Mutating a minibinder against a rust fungus gag domain protein

The target is the retrotransposon gag domain-containing protein from Austropuccinia psidii MF-1.

Target sequence: MEFIRGIDMIKEDFQLPDRLVTARFNTLFTGSPHRWYMKLRQAHGHQRWTWWKTQIINKWANDARRFKVETAFESSKFNADKDKALPWFCQQKDRLTALYPDMSELMIHRKIL

Starting binder: MSPLSEKAIEEAKELFKKLMRENGMSLKEVQKEIRKFVKEKSSPPMSNEEFGLLILDLNFADFRDNQ

Predicted structure:
């Protein structure tokens, strides 16, 4: 969020056209973010800063959501004193399905049990 | 076509980071200090647009370093 607000401020303060800002994304992104950028650029062509702002916010929110689900899955241990088996298993399965929609039932069971 | 050397650009990155993180300066205050630094280092002088693009680069480099 602060990153996006910083870009907005700089663009406004120096009256930078959208094309100059978006053209620099190829040089501003590195590693995994750069591959993400290239996929979107190839699929959607040139887009305005407002479009890219939405994509960046969505990716950041999605990555944050995934991290929370991963953490909840890895930290949850079956506790017979507090948990009922079926509800606990279904919650763990729901977490894995949210992270990996195409994971087979066999692999889901292996990861949980 | 950058009016700054690669070394000067790296020095500007470190200065930007220091002013933002260690001194707690606002982005506007940092821009003023970076402009002073660049004025001494660039030949020919940067246009306002070129300077704005430099600040954009420095801001993004700072973001990457604080991931």
């Amino acid at each position: 969020m602060e990153f996006i607000r910083g870009i907005d401020m700089i663009k406004e303060d120096f009256q930078l056209p959208d094309r100059l800002v978006t053209a620099r994304f190829n040089t501003l992104f590195t590693g995994s973010p750069h591959r993400w950028y290239m996929k979107l650029r190839q699929a959607h062509g040139h887009q305005r800063w407002t479009w890219w702002k939405t994509q960046i916010i969505n990716k950041w929110a999605n990555d944050a959501r995934r991290f929370k689900v991963e953490t909840a899955f890895e930290s949850s241990k079956f506790n017979a004193d507090k948990d009922k088996a079926l509800p606990w298993f279904c919650q763990q399965k729901d977490r894995l399905t949210a992270l990996y929609p195409d994971m087979s039932e066999l692999m889901i069971h292996r990861k949980i049990l | 076509m950058s009016p700054l050397s690669e070394k000067a650009i790296e020095e500007a990155k470190e200065l930007f980071k220091k002013l933002m993180r260690e001194n707690g300066m606002s982005l506007k205050e940092v821009q003023k200090e970076i402009r002073k630094f660049v004025k001494e280092k660039s030949s020919p002088p940067m246009s306002n647009e070129e300077f704005g693009l430099l600040i954009l680069d420095l801001n993004f480099a700072d973001f990457r370093d604080n991931q």

All structures here are models, so every effect on binding is a prediction rather than a measurement.

The first variant, R35L/L56F, leaves predicted binding about the same. Binder R35 only grazes the target's F14, and leucine there makes no steady contact. At position 56, phenylalanine keeps the target's I7 but trades I10 and V21 for R24 and L28, plausibly an even exchange. The starting binder remains the working design.

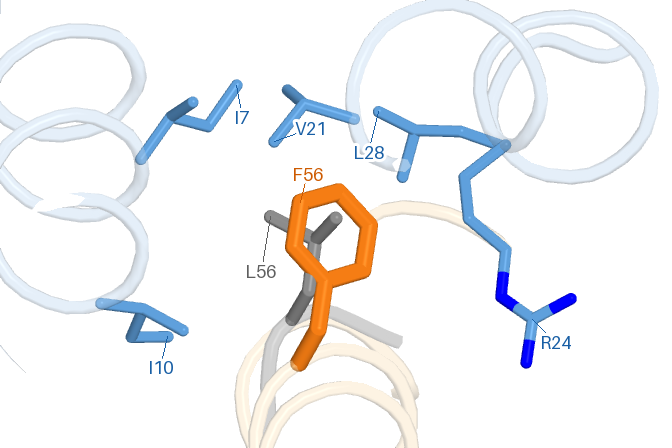
L56F among target I7, I10, V21, R24 and L28, with the old side chain gray, the new one orange and target residues blue. Dashes in these pictures mark polar contacts in a single prediction; the text follows the consensus of the predictions, so the two can differ.

N48Q/E49D/F63L is strongly disfavored by the calculation. The original residues touch the target's F14, L20 and F3, respectively. The variant cannot be placed reliably on the target, so there are no new contacts to explain the loss.

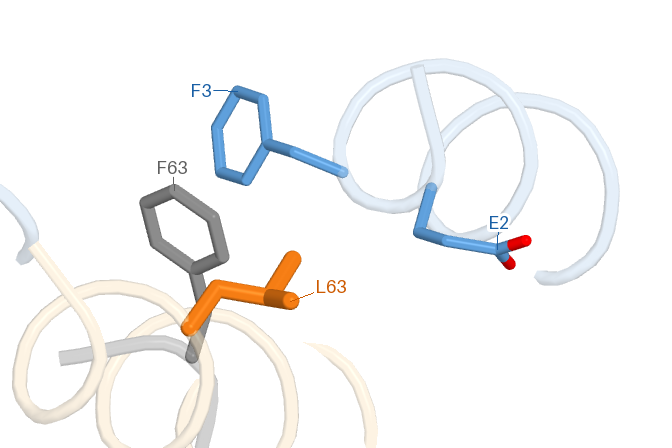
F63L beside target E2 and F3.

F60E/F63M is predicted to bind more weakly. Binder F60 lies against the target's F3 and L28, while glutamate keeps L28 and touches R24 in place of F3. M63 retains F3 and adds L28. Putting a charge on this hydrophobic patch while removing two aromatic rings probably costs more than the new contacts return.

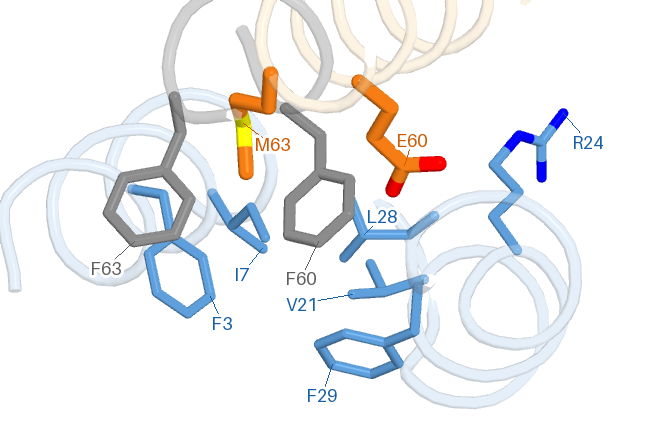
F60E and F63M with target F3, I7, V21, R24, L28 and F29.

K28R/N59Y gives a predicted gain and becomes the working design. Binder R28 does what lysine did, touching the target's M9 and forming a salt bridge with D13. N59 reached only the target's I10, whereas tyrosine spreads across F3, G6, I7 and I10 and hydrogen bonds to the F3 backbone. Glycine leaves room on a helix surface for a ring, which makes Y59 the likelier contributor, though it is not tested alone.

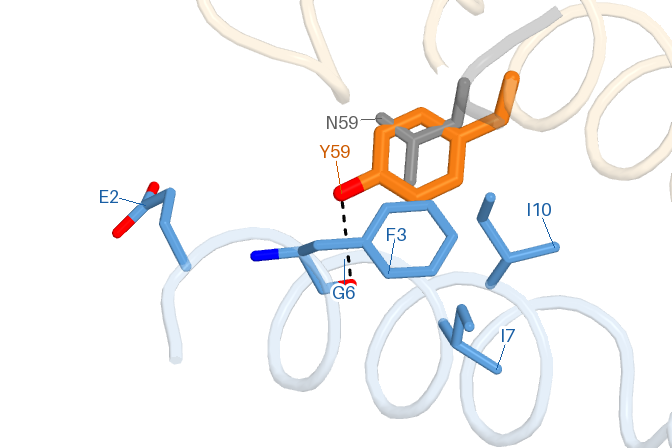
N59Y with target E2, F3, G6, I7 and I10.

For N48L/G52M/R64F, the predicted effect is strongly negative. In the working design, N48 touches the target's F14, G52 sits near I10, F14 and L16, and R64 hydrogen bonds to the T27 backbone. Methionine may crowd the space left by glycine, and phenylalanine cannot make the arginine's bond, but the modeled complex is too uncertain to confirm either idea.

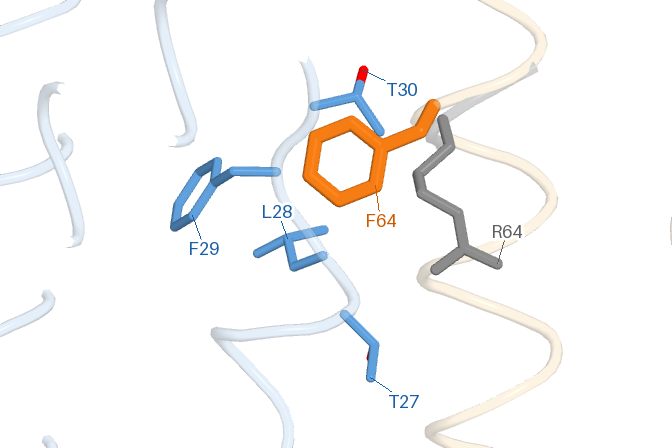
R64F near target T27, L28, F29 and T30, with the variant overlaid on the earlier design's pose.

E49R/F60L/F63H makes little predicted difference and is not kept. Binder position 49 shifts from the target's L20 to P17. L60 holds the target's F3, I7 and L28 but lets go of R24 and F25, and H63 keeps only F3. Leucine may preserve enough of the hydrophobic contact in this setting.

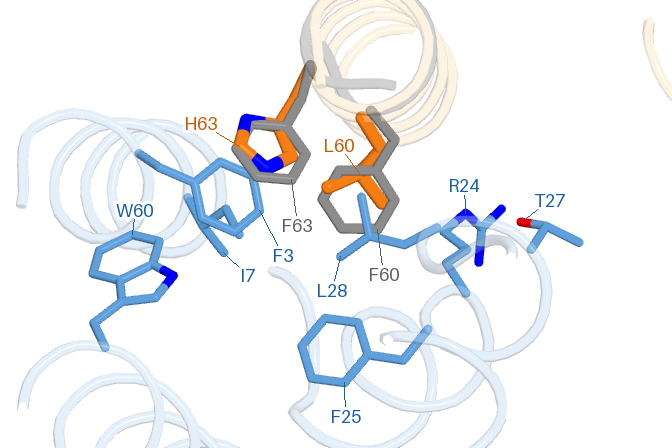
F60L and F63H with target F3, I7, R24, F25, T27, L28 and W60.

E49Q/F63W/R64E is predicted to improve binding, and all three mutations join the working design. Q49 adds the target's L16 to its contact with L20. The larger ring of W63 keeps the target's F3 and gives up L28 to reach F29 and W60. E64 leaves the target's T27 and L28 for F29 and T30, hydrogen bonding to both the backbone and side chain of T30. Binder Q67 also gains a hydrogen bond to target W60. Together these seem to anchor the end of the binder's third helix.

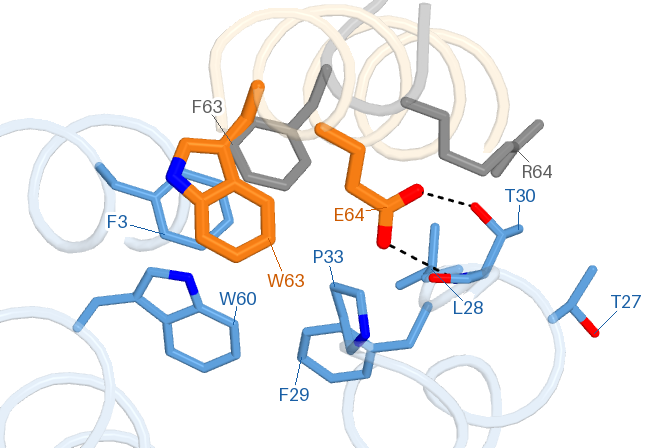
R64E and F63W with target F3, T27, L28, F29, T30, P33 and W60.

Y59W/F60L brings a large predicted loss. W59 keeps a hydrogen bond to the target's F3 backbone but loses the tyrosine's bond to E2 and its contact with I7. L60 gives up the target's F25 and F29, and binder L56 slips off I10 and L28. Since F60L was tolerated earlier, the cause may be the bulky W59, or a greater need for F60 now that it reaches F29.

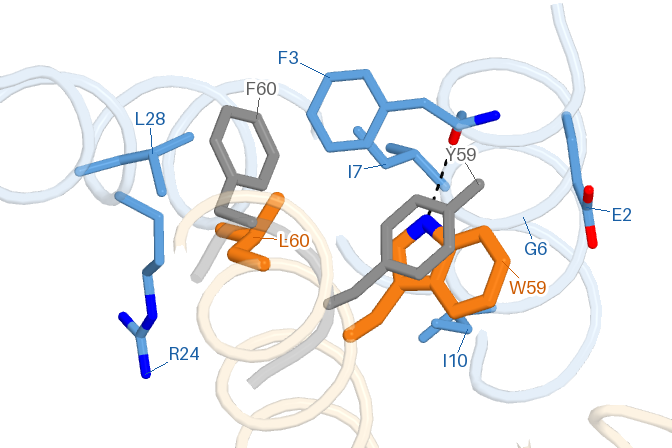
Y59W and F60L with target E2, F3, G6, I7, I10, R24 and L28.

The calculation strongly disfavors Q31M/Y59A/E64R. M31 touches the target's F14 as glutamine did. Alanine at 59 only brushes the target's F3 and I10, leaving the tyrosine's site largely empty and its hydrogen bonds unmade. R64 bonds to the target's L28 backbone instead of T30. These two changes are the likely costs.

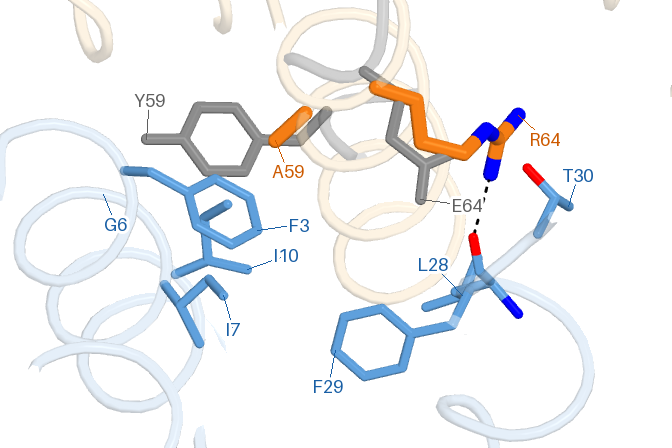
Y59A and E64R with target F3, G6, I7, I10, L28, F29 and T30.

F51K/W63H/E64R is predicted to impair binding. K51 still meets the target's F14, though without a ring. H63 keeps the target's F3 but does not reach F29 or W60, R64 turns from T30 back to T27 and L28, and binder Q67 loses its hydrogen bond. The anchor at the helix end appears to come loose.

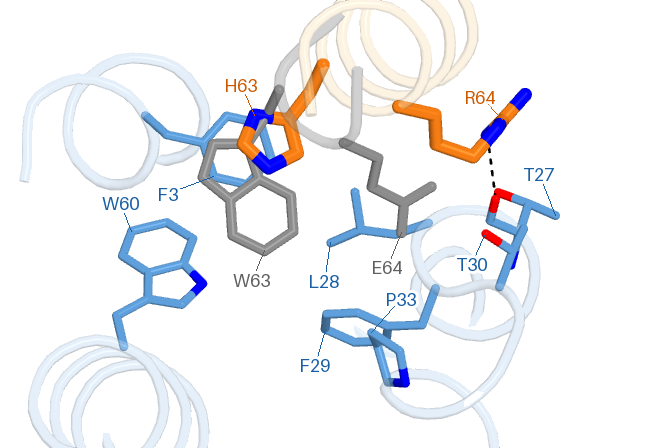
E64R and W63H with target F3, T27, L28, F29, T30, P33 and W60.

With F60M/E64D, the predicted effect is negative. D64 preserves the hydrogen bonds to the target's T30. M60 covers much of the same patch as phenylalanine but exchanges the target's I7 for R24, while binder L56 loses I10 and L28. A flexible chain may support the neighboring contacts less well than a ring, although the shorter acid could also contribute.

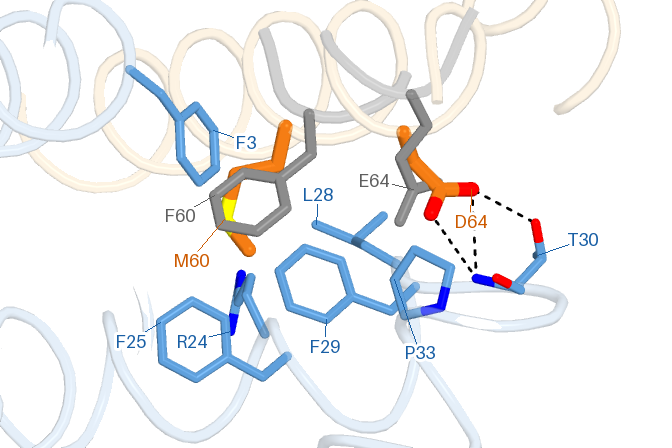
F60M and E64D with target F3, R24, F25, L28, F29, T30 and P33.

R28G/L53K is predicted to bind much more weakly. Glycine removes the salt bridge with the target's D13 and most of the contact with M9, and it tends to destabilize helices. Binder L53 spans the target's L16, L20 and R24, whereas lysine retains only L20 and puts a positive charge where R24 may repel it. Either mutation could account for the loss.

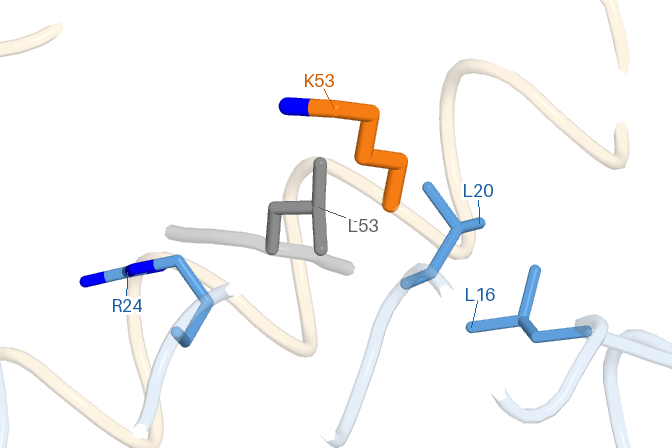
L53K with target L16, L20 and R24.

Q31M/N48K is favored by the calculation and is carried into the working design. Both binder positions touch the target's F14 before and after, and binder I55 loses its contact with that residue, so the contacts do not explain the gain. Methionine and the long aliphatic stem of lysine may simply cover the ring better than two amides do.

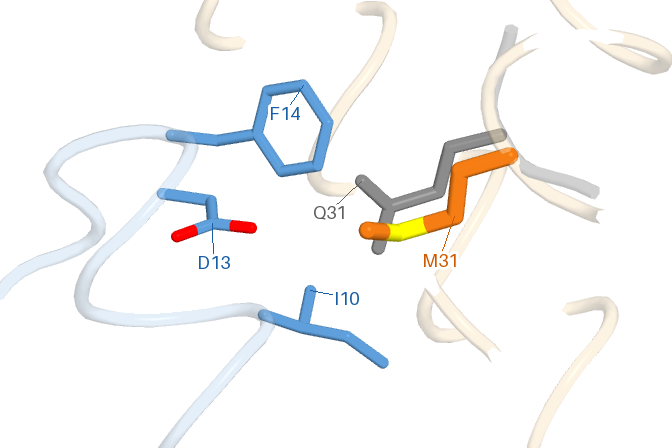
Q31M with target I10, D13 and F14.

Q49E/W63F produces a large predicted loss. In the working design, Q49 now donates a hydrogen bond to the target's Q15 backbone and touches L16. Glutamate lacks that donor and moves to L20. F63 retains the target's F3 and W60 but misses F29. Both reversions remove contacts, and their costs cannot be separated.

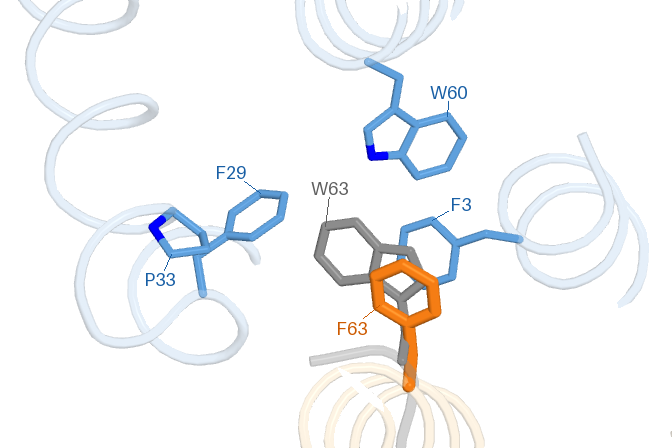
W63F with target F3, F29, P33 and W60.

Weaker binding is predicted for K48F/L56R/Y59I. F48 stays against the target's F14. R56 gains hydrogen bonds to the backbone of target L20, V21 and A23, but loses I10 and brings its charge close to R24. I59 covers the same residues as tyrosine without its hydrogen bonds. Charge repulsion and those missing bonds probably outweigh the additions.

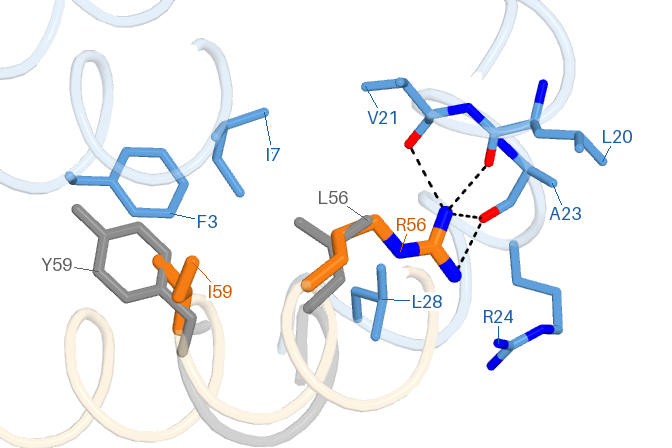
L56R and Y59I with target F3, I7, L20, V21, A23, R24 and L28.

R35V/Q49E/W63H is predicted to impair binding sharply. V35 makes fuller contact with the target's F14 than arginine did. However, E49 again lacks the bond to the target's Q15 backbone, and H63 drops F29 and W60. Extra contact around F14 apparently does not compensate.

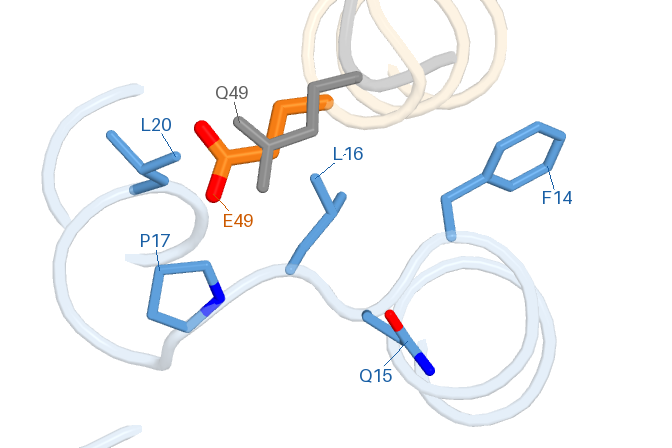
Q49E with target F14, Q15, L16, P17 and L20.

The predicted effect of F51V/G52P is strongly negative. V51 no longer holds the target's F14. P52 presses against the target's F14 and L16 where glycine hardly reached, but binder K48 loses F14 and Q49 loses Q15 and L16. Proline may distort the helix or push these neighbors away, on top of the loss of the ring at 51.

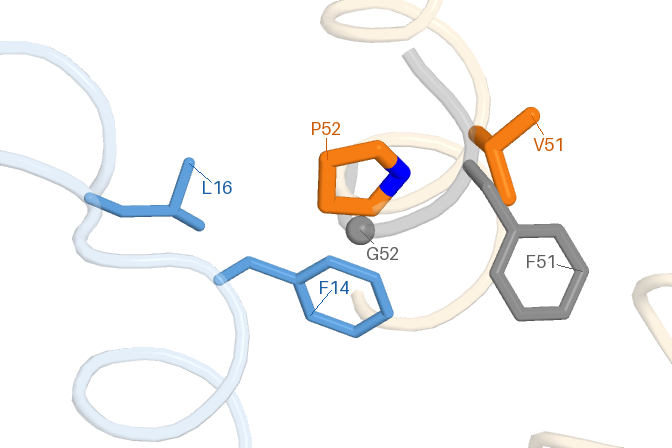
G52P and F51V with target F14 and L16.

W63H/E64R is heavily disfavored by the calculation. H63 exchanges the target's F29 and W60 for L28, and R64 abandons T30 and P33 for T27 and L28. Farther away, binder Q49 loses its bond to the target's Q15. The pair also appeared in an earlier loss alongside F51K, and this result suggests it is costly without that mutation.

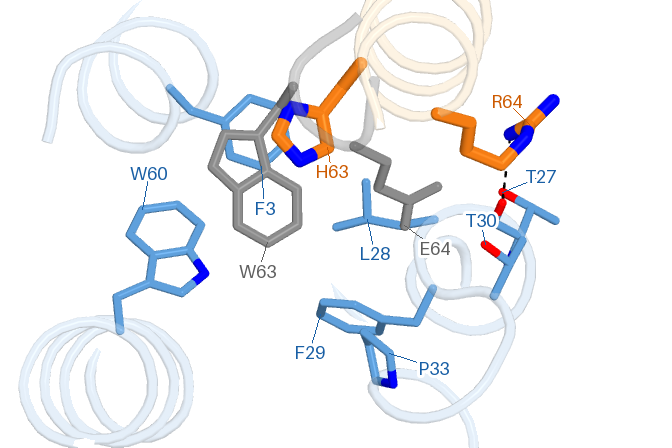
E64R and W63H with target F3, T27, L28, F29, T30, P33 and W60.

For M31I/D57G/E64D, much weaker binding is predicted. I31 still touches the target's F14. G57 removes the salt bridge with the target's R24 and may loosen the helix. D64 keeps a hydrogen bond to the side chain of target T30 but loses the backbone bond and the contact with P33. The weakened polar anchors are a plausible cause.

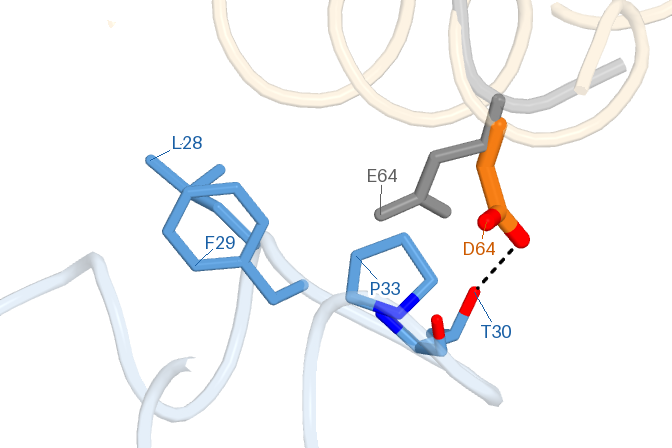
E64D with target L28, F29, T30 and P33.

The best design overall carries K28R/Q31M/N48K/E49Q/N59Y/F63W/R64E. Its interface is modeled with confidence, and it is predicted to bind far more tightly than the starting binder.

Final binder: MSPLSEKAIEEAKELFKKLMRENGMSLREVMKEIRKFVKEKSSPPMSKQEFGLLILDLYFADWEDNQ

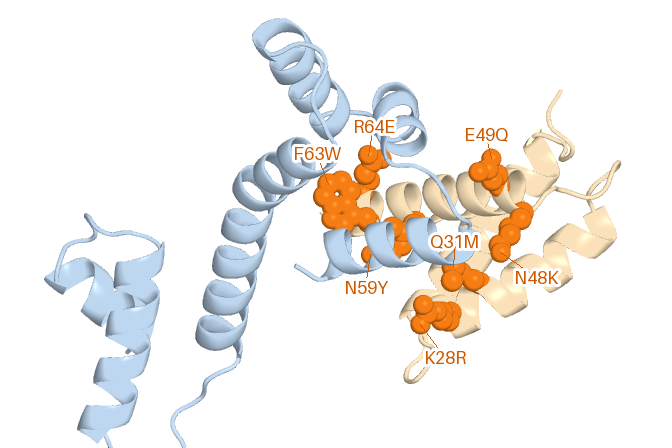
The whole final complex, with the target pale blue, the binder pale orange and side chains that differ from the start as orange spheres.

The predictions favor a broad hydrophobic face, supplied mainly by the binder's third helix, though every inference here rests on mutations made in groups. Binder Y59 lies over the target's F3, G6, I7 and I10 while bonding to the backbone, F60 covers F3, I7, F25, L28 and F29, and W63 reaches F3, F29 and W60. Binder L27, L53, I55 and L56 extend this surface, and M31, K48 and F51 surround the target's F14.

Around that face, the models favor specific polar partners: a positive residue at binder 28 for the target's D13, an acid at 57 for R24, glutamine at 49 for the Q15 backbone, and glutamate at 64 for T30. They argue against positive charge at binder 53 or 56 near the target's R24, an acid at 60, replacing G52 with methionine or proline, substituting Y59, and shortening W63 or E64 once that pair is in place.